A binder for this site on the DNA-binding protein H-NS faces mixed chemistry: leucines and isoleucines that water solvates poorly lie close to arginines whose charges are costly to bury. All structures and outcomes here are computed, and none comes from a measurement.

The target sequence: MRNEHALEDRIKRVNRQLDDLRAQKRAVVIRQILAQLKKNGITLKDLKEARAAGIKSQSKSAPGKRMVAPKYRHPDTGETWSGRGRAPRWLVAAELGGASRNDYLIPA

The starting minibinder, with two helices: MSPEEILENADIAEGLFFILMRMAKKPGVRETPDYKTLDSLSRRFMATVMELMEDEIARAAAANQ

Modelled complex:
């Protein structure tokens, strides 16, 4: 009993260390992606300006889901869904057929 | 990474998505190596930001228990 509790505490520390390392890796990946974008002629300033322009264009139109980036995209039609509200019929049909939502994630 | 930094990176990833949407409207651009490179980077960027957000939400939920 006492040895099991001590082993559980050791496991918790290792898992916490692993989570910390994963978070560090994700930060490094973001910096690497930004550097590769810069090599391709896209600066951080360009990205911020493009977002601001996209939001401004949406607010001049009827504001549907302008506050949330699309999370899912249909591979054939290009139709998107933000992941908020009722799922579109094409996604529900795919899931009923055994597909995962992750198959349609835009950043994946 | 702080919640503010995560949200800033999410905004940046959204900007890249808008650039790609504009590029994809041009005929044949989606088949170019340059577009495919940026599309791959955009997908990795958004996935990484989403993982950071999910971790922060879980961390905040655990702290409230």
């Amino acid at each position: 009993m006492r040895n099991e509790h001590a082993l559980e505490d050791r496991i918790k520390r290792v898992n916490r260390q692993l989570d910390d390392l994963r978070a560090q890796k994700r930060a490094v990946v973001i910096r690497q992606i930004l550097a590769q974008l810069k090599k391709n002629g896209i600066t951080l300033k360009d990205l911020k300006e493009a977002r601001a322009a996209g939001i401004k264009s949406q607010s001049k139109s009827a504001p549907g889901k302008r506050m949330v980036a699309p999370k899912y995209r249909h591979p054939d039609t290009g139709e998107t869904w933000s992941g908020r509200g009722r799922a579109p019929r094409w996604l529900v049909a795919a899931e009923l057929g055994g597909a995962s939502r992750n198959d349609y994630l835009i950043p994946a | 990474m702080s919640p503010e930094e995560i949200l800033e990176n999410a905004d940046i990833a959204e900007g890249l998505f808008f650039i790609l949407m504009r590029m994809a409207k041009k005929p044949g651009v989606r088949e170019t190596p340059d577009y495919k490179t940026l599309d791959s980077l955009s997908r990795r960027f958004m996935a990484t930001v989403m993982e950071l957000m999910e971790d922060e939400i879980a961390r905040a939920a655990a702290a409230n228990q």

Each trial is compared with the reference, the best design up to that point.

## Trial 1: I12L

Binder I12, in the first helix, rests against target L44 and L47. Does I12L compromise recognition?

No, predicted recognition improves greatly, and this variant becomes the reference. Leucine keeps both contacts and adds target K48. The two side chains are the same size, so leucine's branching probably fits better.

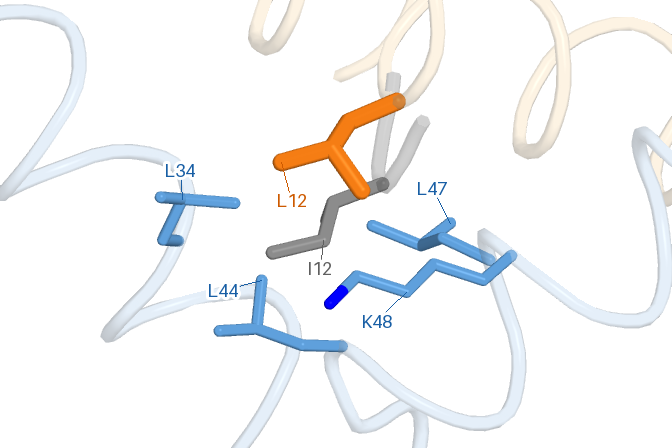
I12L, with the old side chain gray, the new one orange, and target L34, L44, L47 and K48 blue. Each close-up shows one of several predicted models, with close polar atoms joined by dashes; the text counts only contacts that most of the models share.

## Trial 2: D55E

Binder D55, in the second helix, forms a salt bridge with target R26. After D55E, does binding go down?

No, predicted binding stays level, and the reference stands. Glutamate makes the same bridge, so its extra length apparently adds little.

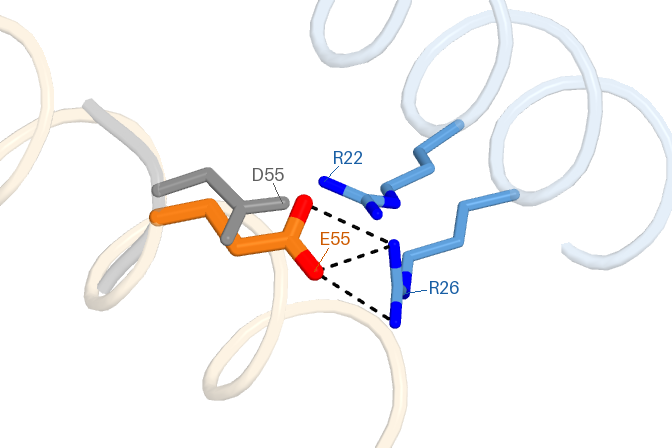
D55E beside target R22 and R26.

## Trial 3: L41F

Binder L41, in the second helix, touches target Q36 and L37. Can L41F be regarded as beneficial?

No, it is predicted to be inconsequential and is not kept. The ring meets the same two residues, suggesting room for bulk but no reward for it.

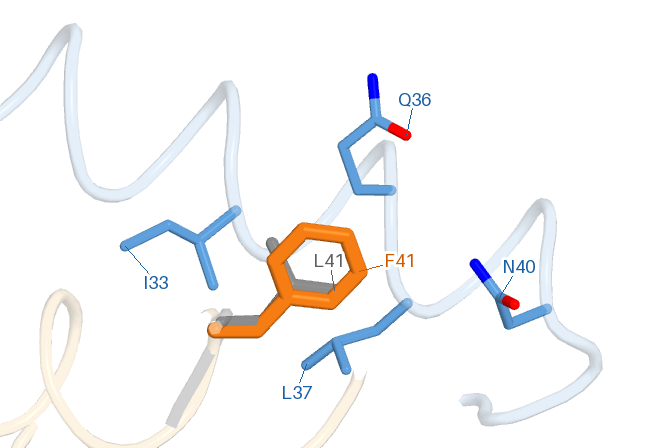
L41F with target I33, Q36, L37 and N40.

## Trial 4: L16R

Binder L16, in the first helix, lies against target L37 and L47. If only improvements are worth keeping, does L16R qualify?

It doesn't; predicted binding drops sharply, and leucine stays. The variant cannot be placed reliably on the target, so its contacts are unknown. Pushing a charge between two leucines is the likely problem.

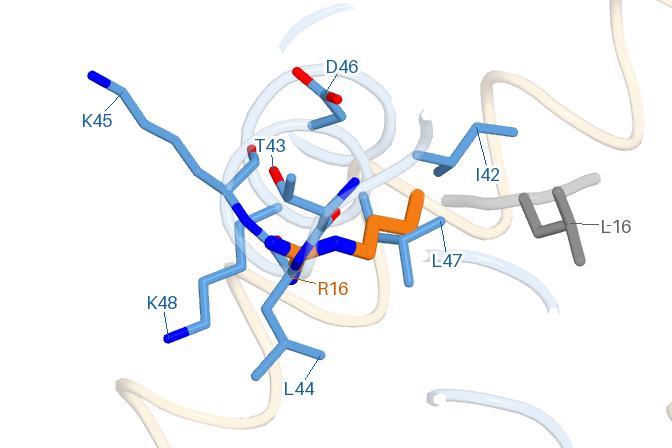
L16R laid onto the earlier design's pose, near target I42, L44, D46 and L47.

## Trial 5: R44K

Binder R44, in the second helix, leans on target I33. Does R44K cost any binding?

No, predicted binding holds, though the reference keeps arginine. Lysine touches target V29 as well as I33, and either side chain's hydrocarbon stem probably serves.

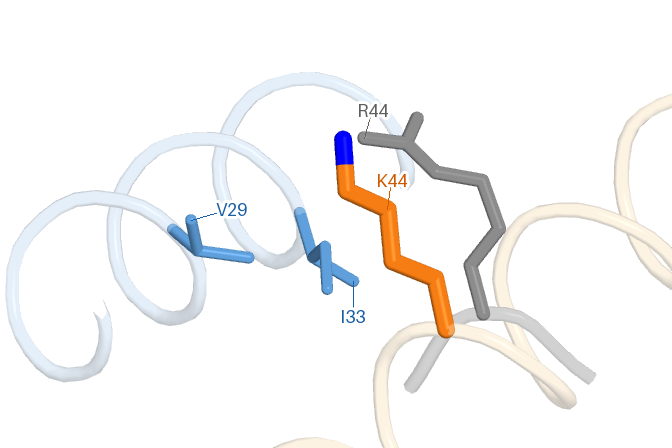
R44K next to target V29 and I33.

## Trial 6: L41I

Binder L41 still contacts target Q36 and L37. Does L41I compromise recognition?

No, modelled recognition is essentially unaffected, and the reference remains. Isoleucine keeps both partners, so this position seems indifferent to the exact hydrophobic shape.

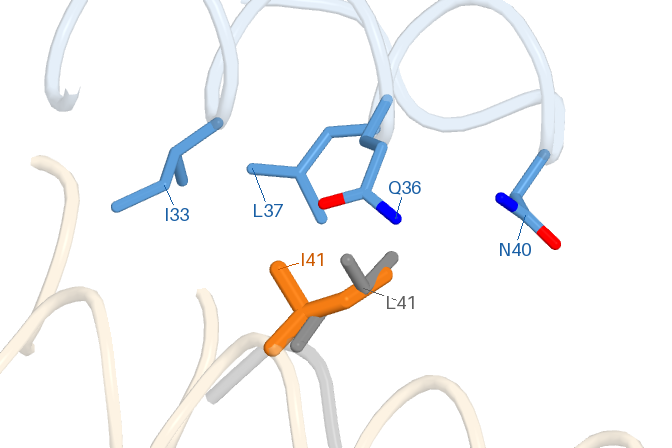
L41I among target I33, Q36, L37 and N40.

## Trial 7: A10Y and F17E

In the first helix, binder A10 has no steady partner and F17 only grazes target R86. After A10Y and F17E, does binding go down?

No, predicted binding goes up instead, and both swaps enter the reference. Y10 hydrogen-bonds to the backbone of target A87 and lies against R89, while E17 forms a salt bridge with target R86. Both plausibly suit this arginine-rich patch, but their contributions cannot be separated.

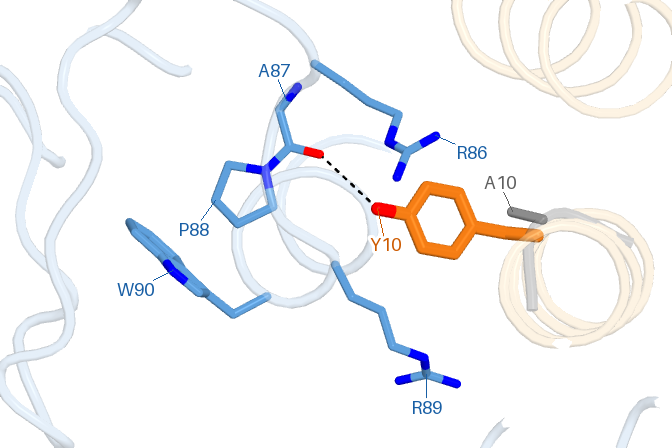
A10Y with target R86, A87, P88, R89 and W90.

## Trial 8: F18W

Binder F18, in the first helix, covers target A50, R51, G54 and I55. Is F18W beneficial for engaging the target?

No, it makes little predicted difference, so phenylalanine stays. Tryptophan keeps target A50 and G54 and reaches Q58 but leaves R51 and I55, perhaps an even trade.

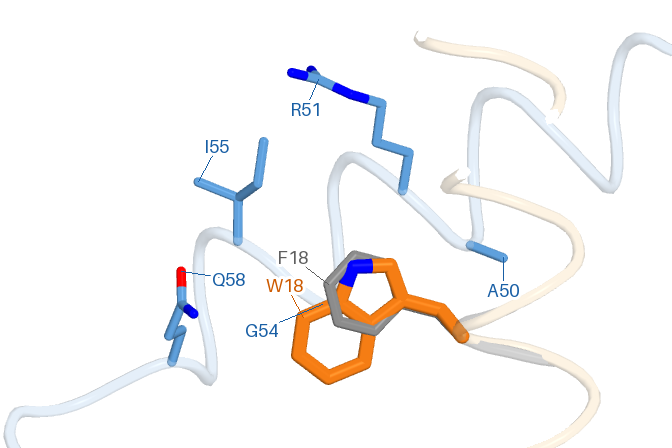
F18W alongside target A50, R51, G54, I55 and Q58.

## Trial 9: E56G

Binder E56, in the second helix, presses on target L96. Does E56G cost us anything?

No, it gains predicted binding and joins the reference. Glycine hardly reaches target L96, but binder P3 and A60 now settle against it. Removing a carboxylate may let nonpolar neighbours close in, outweighing glycine's usual cost to a helix.

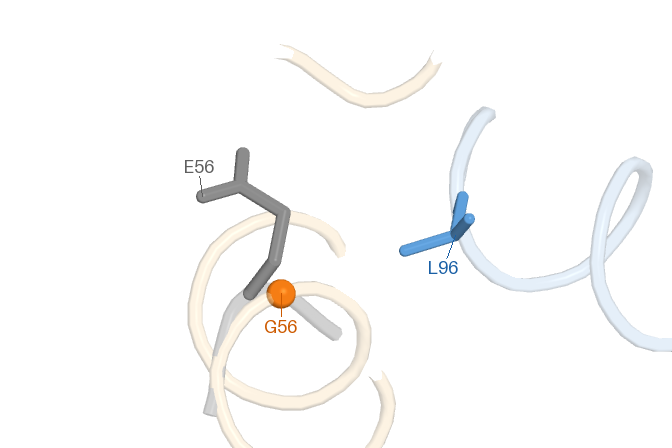
E56G beside target L96.

## Trial 10: E14R and M53I

Binder E14, in the first helix, forms a salt bridge with target R51, and binder M53, in the second, touches target V92. Do E14R and M53I together qualify as an improvement?

They qualify; predicted binding goes up, and both are carried forward. I53 keeps target V92, while R14 gives up target R51 and lies against R86 despite their like charges. Binder Y10 shifts from target R86 and R89 to V92, and binder L12 gains target L34. These contacts do not clearly explain the gain.

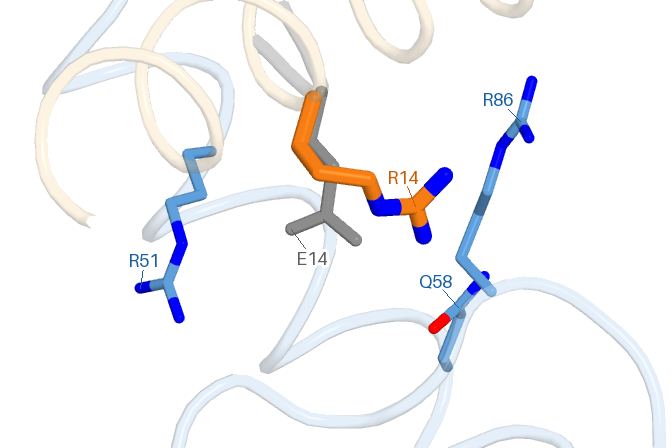
E14R with target R51, Q58 and R86.

## Trial 11: L52Y

Binder L52, in the second helix, rests on target R26. Does L52Y compromise recognition?

No, predicted recognition is about the same, and leucine is retained. Tyrosine hydrogen-bonds to the backbone of target A23 and A27 and touches A23, R26 and I30. Binder M1, L12 and L41 lose contacts, which may cancel the benefit.

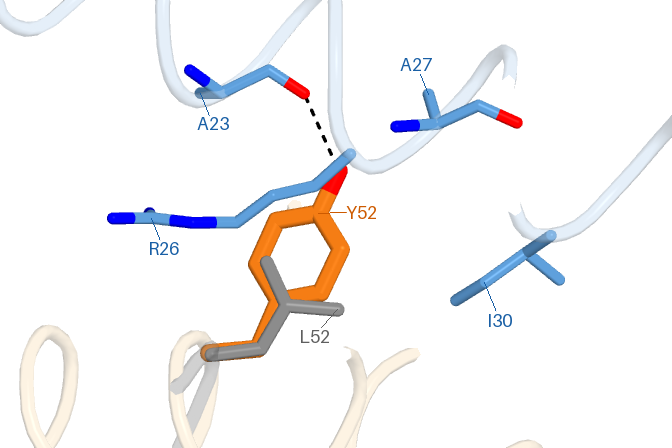
L52Y amid target A23, R26, A27 and I30.

## Trial 12: L7N and V49L

Binder L7, in the first helix, nestles among target R89, V92, A93 and L96, while binder V49, in the second, brushes target I30. After L7N and V49L, does binding go down?

Yes, predicted binding falls steeply, and neither swap is kept. L49 sits against target I30, but N7 has no lasting contact and binder Y10 loses its hydrogen bond. Losing a hydrophobic anchor is a likely cause, though crowding by L49 cannot be excluded.

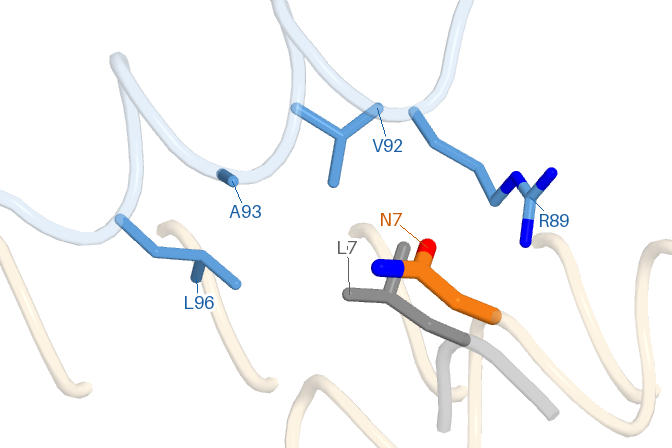
L7N with target R89, V92, A93 and L96.

## Trial 13: I53M

Binder I53 contacts target V92. Can I53M, which restores methionine, be considered beneficial?

No, it is inconsequential in the prediction, and isoleucine stays. Methionine touches target V92 too. Since this swap undoes only M53I, the gain in trial 10 probably comes mostly from E14R.

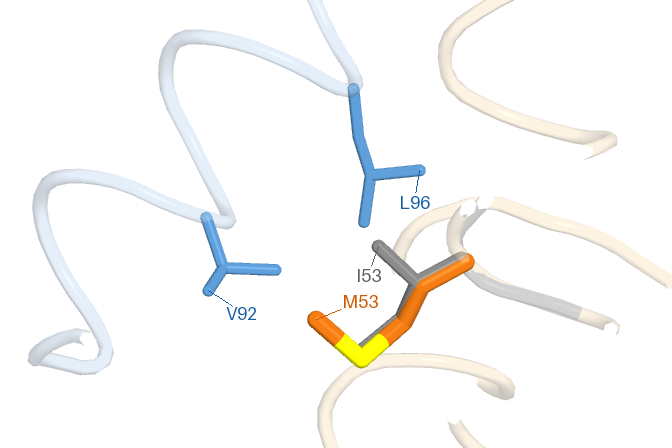
I53M near target V92 and L96.

## Trial 14: L41V and A60W

Binder L41 now touches target I33, Q36 and L37, and binder A60, late in the second helix, skims target E95 through G98. On a budget reserved for improvements, do L41V and A60W qualify?

They don't; predicted binding is flat, and the reference stands. Valine retains only target L37, while tryptophan lies on target G97 and G98 and hydrogen-bonds to the G97 backbone. The effects may offset each other, or both may be small.

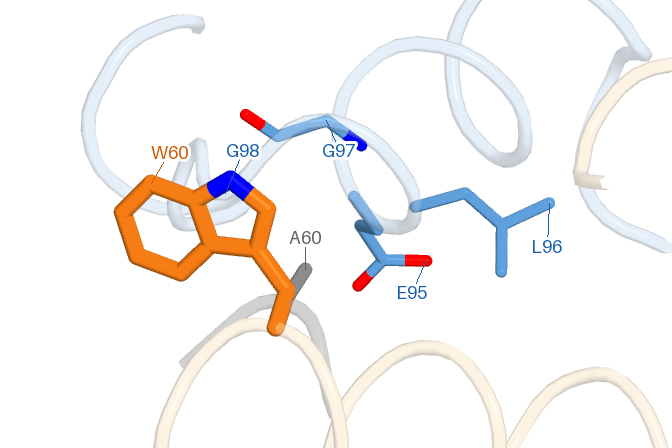
A60W beside target E95, L96, G97 and G98.

## Trial 15: T48V

Binder T48, in the second helix, meets target R26, V29 and I30. Does T48V cost any binding?

No, computed binding holds, and the reference is unchanged. Valine has a similar shape and keeps target R26 and I30, suggesting that threonine's hydroxyl matters little.

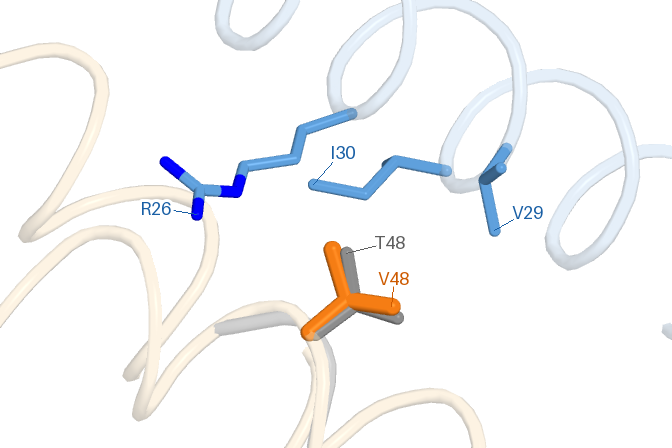
T48V with target R26, V29 and I30.

## Trial 16: G15D and F45L

Binder G15, in the first helix, is just within reach of target L47, A50 and R51, while binder F45, in the second, spans target I30, I33 and L34. Do G15D and F45L compromise recognition?

Yes, predicted recognition is severely compromised, and both are dropped. D15 touches target L47 and forms a salt bridge with R51, but binder D11 loses its own bridge to that arginine. L45 no longer reaches target L34. A charge in a tight space, a smaller hydrophobic side chain, or both could be responsible.

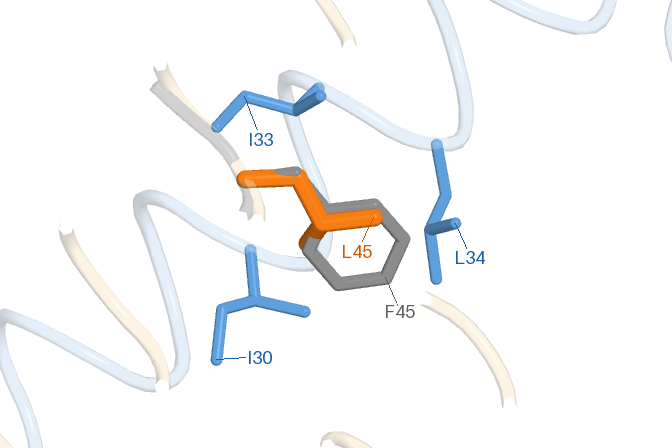
F45L against target I30, I33 and L34.

## The resulting design

The best design is the reference from trial 10, carrying A10Y, I12L, E14R, F17E, M53I and E56G. Its predicted binding is far better than the start's, and its interface is modelled with confidence.

Its sequence: MSPEEILENYDLARGLEFILMRMAKKPGVRETPDYKTLDSLSRRFMATVMELIEDGIARAAAANQ

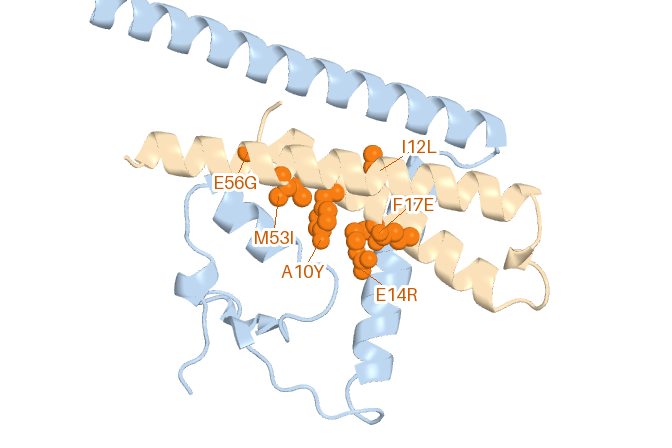
The whole final complex, with the target pale blue, the binder pale orange and the side chains that differ from the start as orange spheres.

## What does this target want from a binder?

The predictions favor a hydrophobic core, with binder L12, L16 and F45 covering target I30, I33, L34, L37, L44 and L47. Leucine is much preferred to isoleucine at position 12. Binder L7 covers a second nonpolar patch around target V92 and L96, beside which glycine does better than glutamate at position 56.

Near target R86 and A87, they favor binder Y10 and E17 as a pair, offering a hydrogen bond and a counter-charge. Binder R14 also appears favored there, although charge alone would argue against it.

Binder positions 18, 41, 44, 48, 52, 53 and 55 tolerate the swaps tried, with no clear predicted gain even where contacts are added. The changes to avoid are arginine at position 16 and the pairs L7N with V49L and G15D with F45L, each of which puts a polar or charged group against hydrophobic target surface.